# Shaping a nanobody against a Helicobacter methyltransferase

The target is methylated-DNA--protein-cysteine methyltransferase, a DNA repair protein, from an unclassified Helicobacter.

Target sequence: MHHYFMPTPAGFVIPYIHIIASETGIKSVLLAHQKHLEENPNDLTMACAEALGGYFAGQVFSFDLPLEDEGTPFQKQVWGTLRKIGFGETWSYQDTARAMGLPKHSRAVGGANNKNPILIITPCHRVIGSDGRLVGYGGGIEVKKWLLEHEKKILGLRR

Starting nanobody: QVQLQESGGGLVQAGGSLRLSCAASAAIFRLSSMGWYRQAPGKERAAAAAALIFRSGAAADSVKGRFTISRDNAKNTVYLQMNSLKPEDTAVYYCAAIDLSGPFEAYWGQGTQVTVSS

Predicted starting complex, target first:
């Protein structure tokens, strides 16, 4: 496994993004409080860091990276569906369940959303409560809020 | 003062090749992200500029197999080799660097025009 740490933007309470990749795909993008592992980057960790940097800079709106999510078949179906949610868009948990063809499974969708191993690239932050409330996020509610505000700000500057 | 300078643009017939160069200061070249972007005619850079290819080799589908990136660390220079050019590749090409240490500021060159005639 290859490991790389990049800093988070100002306003994150957790200082690092920890990127894990195999030789063939991105396995994890999560927040980390410290660089507790020795870095050994590869081309994929560096491509991921560059794409995330472009996202934070307001220059990259989608990702074209090979992903190797590990999870149950249901979790992978949820995560694949989340990737259909565009930059600056939000879906409810019910919208996500309907998009999967499983309209009665919105609570299970929420569970899988919270177990997303690849933050930002799999945009679990774009799923919110039907009343607009921010509920649950693997990186914390403040990070979810920051990401949503970032996307709204960048769209406002573009149009 | 921070500078990126592109060169190598011009007019080329469809099917032809061009090599673009981006010379950077040492400070910019040491940033962990550099890449090439393009802005098609009649589009705003902020709305339409998309990363074509990063220094790491990651590339947009529209240019995979046709464009390659390389660098010369001694010269603080990144190169874009463009092969099998098509009229739809006509654009202003920008070299850009992103400071991955935060606050994630982007540094842009002035751009170089590439025009592909049929």
């Amino acid at each position: 496994m290859h490991h790389y740490f990049m800093p988070t933007p100002a306003g994150f309470v957790i200082p690092y993004i920890h990127i894990i990749a195999s030789e063939t795909g991105i396995k994890s993008v999560l927040l980390a409080h410290q660089k507790h592992l020795e870095e050994n980057p590869n081309d994929l960790t560096m491509a991921c860091a560059e794409a995330l940097g472009g996202y934070f800079a307001g220059q990259v709106f989608s990702f074209d990276l090979p992903l190797e999510d590990e999870g149950t078949p249901f979790q992978k179906q949820v995560w694949g569906t989340l990737r259909k949610i565009g930059f600056g868009e939000t879906w409810s948990y019910q919208d996500t369940a309907r998009a999967m063809g499983l309209p009665k499974h919105s609570r299970a969708v929420g569970g899988a959303n919270n177990k997303n191993p690849i933050l930002i690239i799999t945009p679990c932050h774009r799923v919110i409560g039907s009343d607009g409330r921010l509920v649950g996020y693997g990186g914390g509610i403040e990070v979810k809020k920051w990401l949503l505000e970032h996307e709204k700000k960048i769209l406002g500057l573009r149009r | 003062q921070v500078q990126l300078q592109e060169s190598g643009g011009g007019l080329v017939q469809a099917g032809g090749s061009l090599r673009l160069s981006c010379a950077a200061s040492a400070a910019i070249f040491r940033l962990s992200s550099m890449g090439w972007y393009r802005q098609a005619p009649g589009k705003e850079r902020a709305a339409a500029a998309a990363a074509l290819i990063f220094r790491s080799g990651a590339a947009a589908d529209s240019v995979k197999g046709r464009f390659t990136i390389s660098r010369d660390n001694a010269k603080n220079t990144v190169y874009l080799q463009m092969n099998s050019l098509k009229p739809e590749d006509t654009a202003v090409y920008y070299c850009a660097a992103i400071d991955l240490s935060g606050p994630f500021e982007a540094y842009w060159g002035q751009g170089t025009q590439v025009t592909v005639s049929s």

The site centres on the target helix bearing Ala47, Glu50, Gly53, Phe56 and Ala57, flanked by Met6 to Pro9 and the loop from Gly58 to Leu65. Numbering is sequential along each chain and follows no antibody scheme.

All structures and binding outcomes here are computed, not measured. Each design is compared with the parent sequence, the best one so far.

## 1. F104L and A106I

In the binder's CDR3, Phe104 rests against the target's Met6 to Pro9, Gly53, Phe56 and Ala57, while Ala106 grazes target Gln59. The design comes out behind in the prediction, with no reliable placement on the target. Losing the broad ring may be the cause, but the two substitutions cannot be separated.

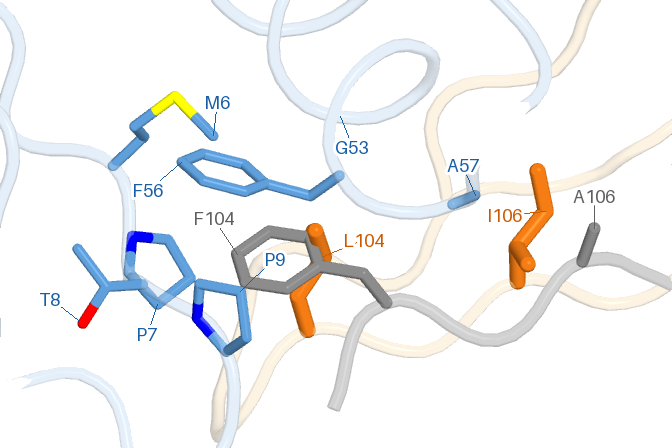
F104L and A106I near target Met6, Pro9 and Phe56, with old side chains gray, new ones orange and target residues blue. Dashes in these pictures mark polar contacts in a single prediction; some don't hold up in repeat predictions, and the text doesn't count them.

## 2. F54D and S101R

Phe54 in CDR2 lies against target Glu50 and Ala51, and Ser101 in CDR3 brushes target Pro7. The result is a large predicted loss, with no dependable pose. An aspartate near Glu50 could be repelled, although the arginine may also contribute.

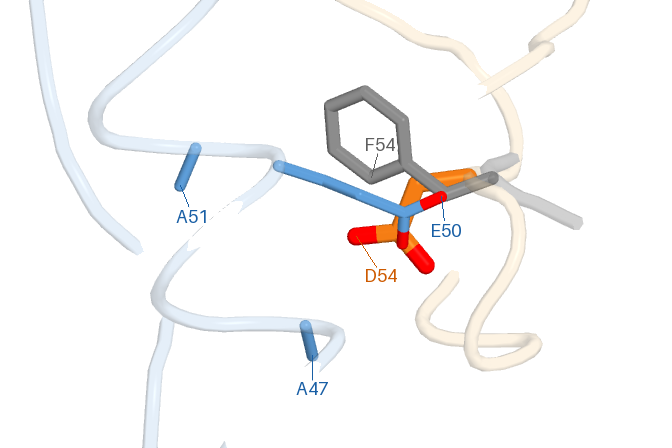
F54D laid onto the parent's pose, beside target Ala47, Glu50 and Ala51.

## 3. A58Y

Ala58 in CDR2 makes only glancing contact with target Ala47. The prediction is about level, so the parent sequence stays. The tyrosine finds no steady partner, and the binder shifts, losing hydrogen bonds to target Arg158 and Glu50 and a salt bridge to Asp64. The added bulk appears to offer no net benefit.

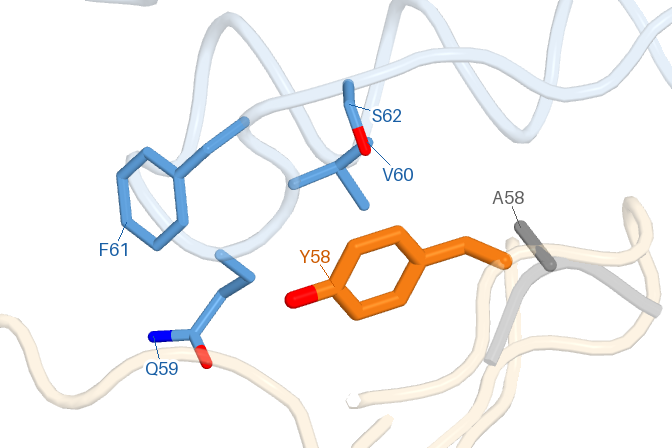
A58Y with the parent laid onto the new pose, near target Gln59 to Ser62.

## 4. A106V

Binder Ala106, just within reach of target Gln59, now changes alone. This design comes out ahead in the prediction and becomes the parent sequence. Val106 packs against Gln59, probably because its two extra methyl groups close a gap. That seems to outweigh a lost backbone hydrogen bond from binder Ala46 to target Arg158.

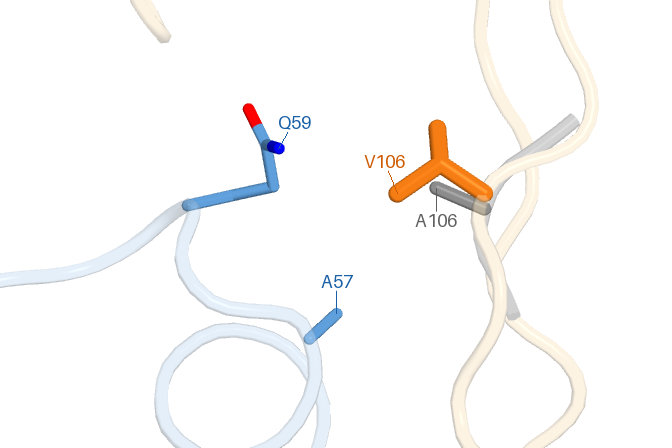
A106V beside target Ala57 and Gln59.

## 5. G102F and F104I

Gly102 in CDR3 skims target Pro7, while binder Phe104 covers target Met6, Pro9, Gly53, Phe56 and Ala57. A large predicted loss follows, and the binder's position becomes uncertain. Isoleucine may cover this patch poorly, or replacing glycine may restrict the loop's shape.

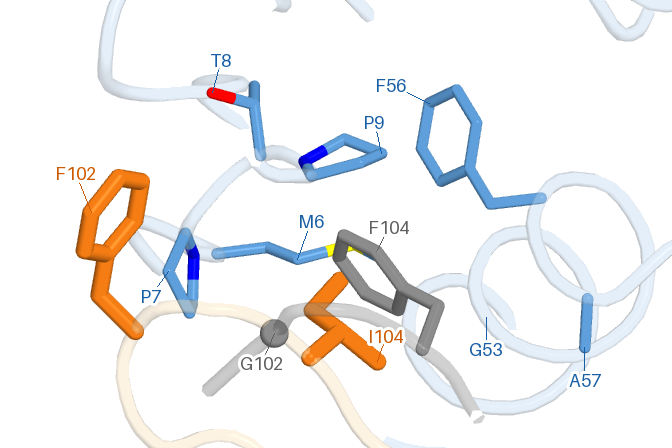
G102F and F104I near target Pro7, Pro9 and Phe56.

## 6. F54Y and F104L

In the current parent sequence, binder Phe54 touches target Val60, and Phe104 lies between the target's Pro9 segment and its helix. The pair falls far behind in the prediction.

In a shifted pose, Tyr54 meets target Glu50, and Leu104 gains a backbone hydrogen bond with target Thr8 but loses Ala57. New contacts form elsewhere, while binder Ser56 loses target Ala47 and Glu50, and binder Lys64 its salt bridge to Asp64. The trade appears unfavourable, though neither substitution can be singled out.

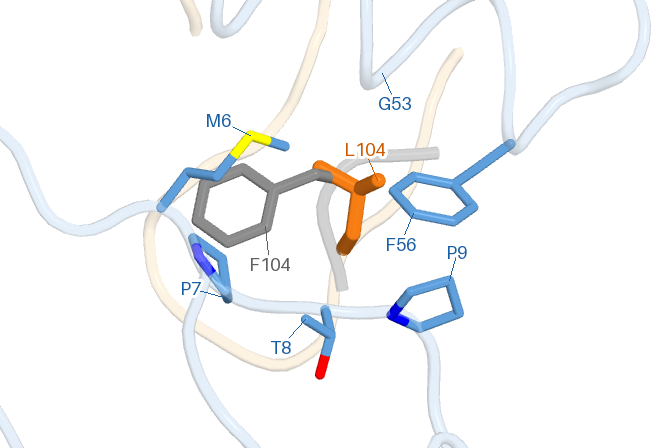
F104L with the parent laid onto the new pose, near target Thr8, Pro9 and Phe56.

## 7. A50P

Ala50 in CDR2 has no consistent contact with the target. Proline here brings a large predicted loss. It reaches target Asp64, but the binder moves and gives up the same Ser56 and Lys64 interactions as in design 6. Proline restricts the backbone, which may force a poorer fit despite new packing on target Ala47 and Glu50.

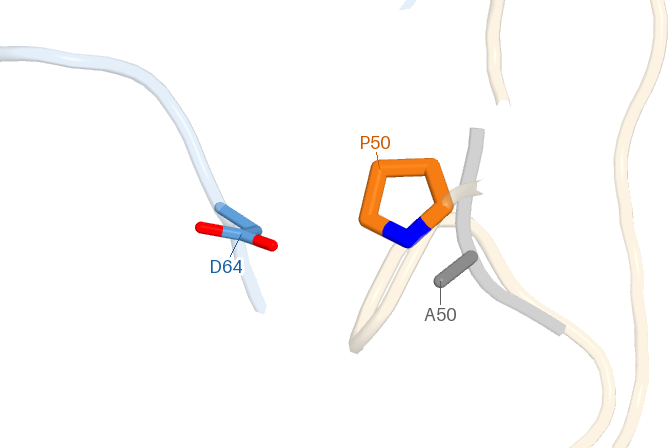
A50P with the parent laid onto the new pose, beside target Asp64.

## 8. F104V

Binder Phe104, spanning the patch around target Pro9, Gly53 and Phe56, is the only residue changed. The design comes out far behind in the prediction and cannot be placed with confidence. Glycine has no side chain, so Gly53 leaves room on the helix that a flat ring can occupy and valine is probably too short to fill.

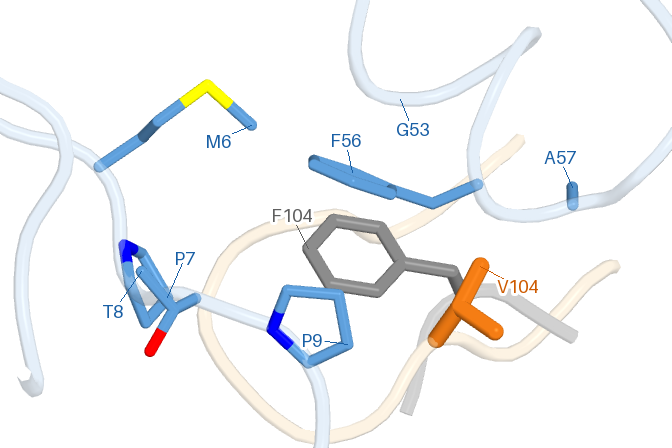
F104V laid onto the parent's pose, near target Pro9, Gly53 and Phe56.

## 9. S33L and S56D

Ser33 in CDR1 touches target Glu50. Ser56 in CDR2 sits against target Ala47 and hydrogen bonds to Glu50 through its backbone. The predicted loss is large, and no trustworthy pose emerges. Leucine could crowd Glu50, aspartate could repel it, or both.

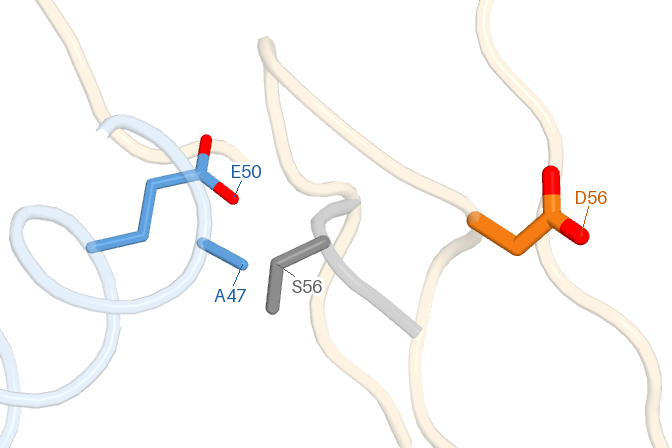
S56D laid onto the parent's pose, beside target Ala47 and Glu50.

## 10. L100R

Leu100 in CDR3 leans on target Ala49 and Glu50. Arginine puts the design far behind in the prediction, without a settled pose. Although its charge complements Glu50, this position probably needs compact, nonpolar packing. A nearby acid does not guarantee a salt bridge.

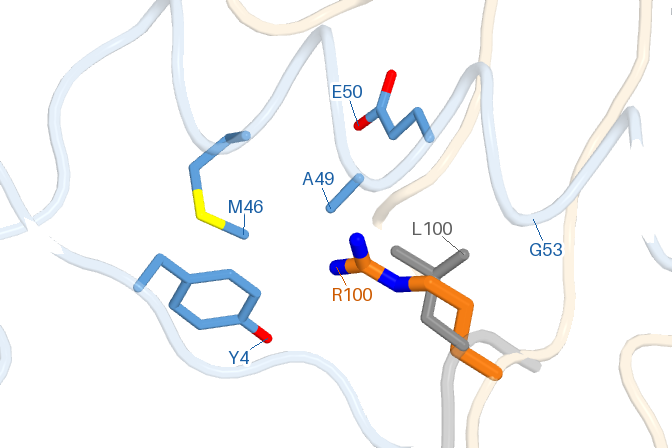
L100R near target Met46, Ala49 and Glu50.

## 11. F104Q

The ring of binder Phe104 contacts a largely nonpolar target surface that includes Met6, Pro9 and Phe56. This substitution gives a large predicted loss and no reliable pose. Glutamine's amide would likely give up water here without finding enough polar partners in return.

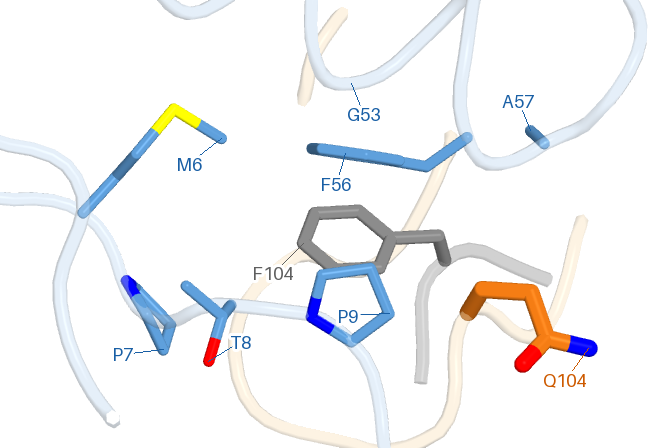
F104Q laid onto the parent's pose, near target Met6, Pro9 and Phe56.

## 12. S33Y

Binder Ser33 is a small residue lying against target Glu50. With tyrosine, the design lands far behind in the prediction. Tyr33 still touches Glu50, so the contacts do not explain the loss.

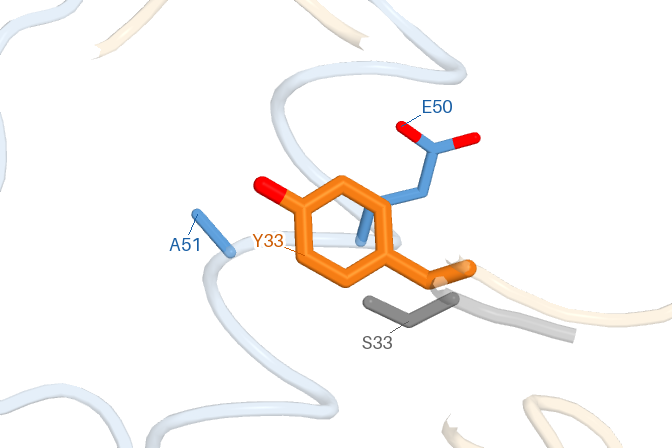
S33Y beside target Glu50 and Ala51.

## 13. A50P and F104Y

Binder Ala50 lacks a steady partner, while Phe104 covers target Met6, Pro9, Gly53, Phe56 and Ala57. Together the substitutions yield a predicted gain, and both enter the parent sequence.

Tyr104 keeps those contacts and adds a hydrogen bond to the backbone of target Pro7. The pose shifts, bringing Pro50 onto target Phe61 and binder Ala48 onto target Ile154 and Leu157. Binder Ser33 gains a hydrogen bond to the backbone of target Glu50, while Ser56 loses its bond to that residue and Lys64 its salt bridge.

Design 7 differs only in having Phe104, so tyrosine makes the difference when Pro50 is present, plausibly by anchoring the ring through its hydroxyl. Whether proline helps in turn is unknown, since F104Y is never tried without it.

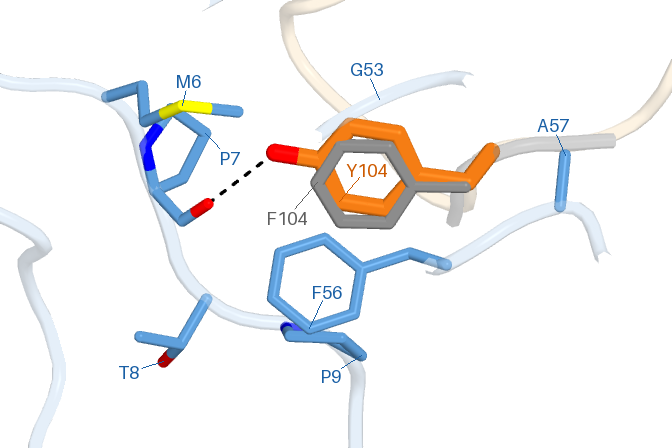
F104Y near target Pro7, Pro9, Gly53 and Phe56.

## 14. Y104R

Binder Tyr104 combines ring packing around target Gly53 with its hydrogen bond to Pro7. Replacing it causes a large predicted loss and leaves the pose unresolved. Arginine can donate hydrogen bonds, but its flexible, charged side chain seems a poor substitute for a ring on this patch.

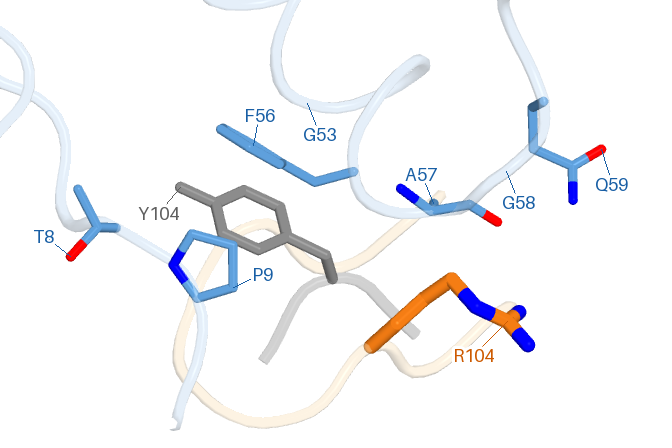
Y104R laid onto the parent's pose, near target Pro9, Phe56 and Ala57.

## 15. S56G

Binder Ser56 now touches target Ala47 and Leu65 and shares a backbone-to-backbone hydrogen bond with Asp64. Glycine comes out ahead in the prediction and is kept. The hydrogen bond survives while the packing disappears, so contacts alone do not account for the gain. Glycine may let CDR2 adopt a less strained shape.

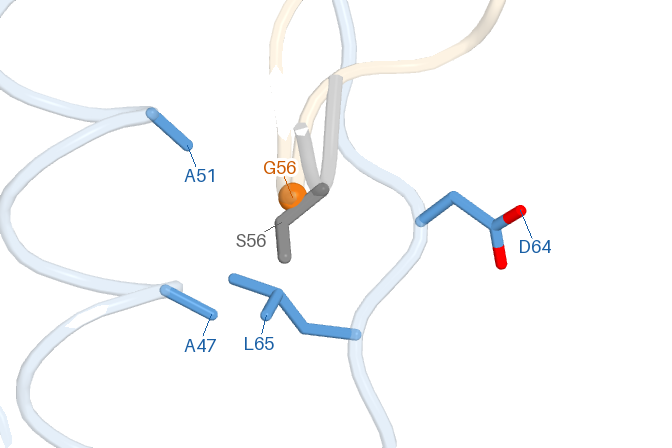
S56G near target Ala47, Asp64 and Leu65.

## What this target wants

Design 15 is the best overall. It carries A50P, S56G, F104Y and A106V, and comes out far ahead of the starting nanobody in the prediction.

Final sequence: QVQLQESGGGLVQAGGSLRLSCAASAAIFRLSSMGWYRQAPGKERAAAAPALIFRGGAAADSVKGRFTISRDNAKNTVYLQMNSLKPEDTAVYYCAAIDLSGPYEVYWGQGTQVTVSS

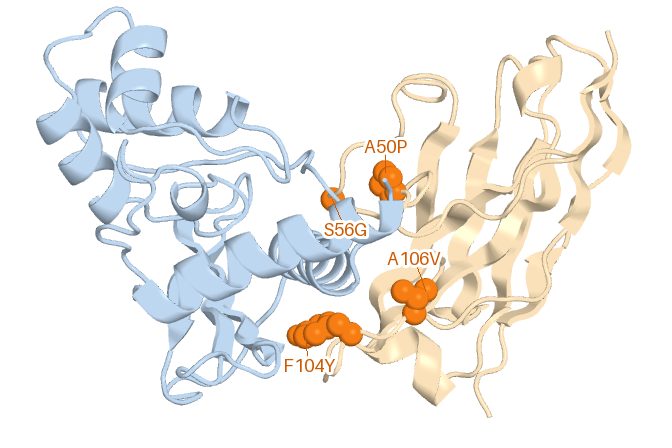
The final complex, with the target pale blue, the binder pale orange and side chains that differ from the start as orange spheres.

Above all, the predictions favour an aromatic ring at binder position 104, lying over target Gly53 and its neighbours. Tyrosine, tested alongside Pro50, also bonds to the Pro7 backbone. Around it, they favour nonpolar packing, with binder Leu100 on the helix and Val106 against target Gln59. Serine is preferred to tyrosine at binder position 33, and glycine to serine at 56.

In the final model, binder Ala51, Gly56 and Ala58 form backbone hydrogen bonds with target Gln59, Asp64 and Ser62, respectively, and binder Phe54 packs against Gln59 and Val60. Binder Arg55 and Arg71 form salt bridges with target Glu50, and Arg55 also with Asp43, though no substitution tests either arginine.

The predictions argue against aliphatic, amide or positively charged side chains at 104 and against arginine at 100. Aspartate at 54 or 56 also looks unfavourable, but that evidence comes only from paired substitutions. Proline at 50 is supported only in the company of Tyr104.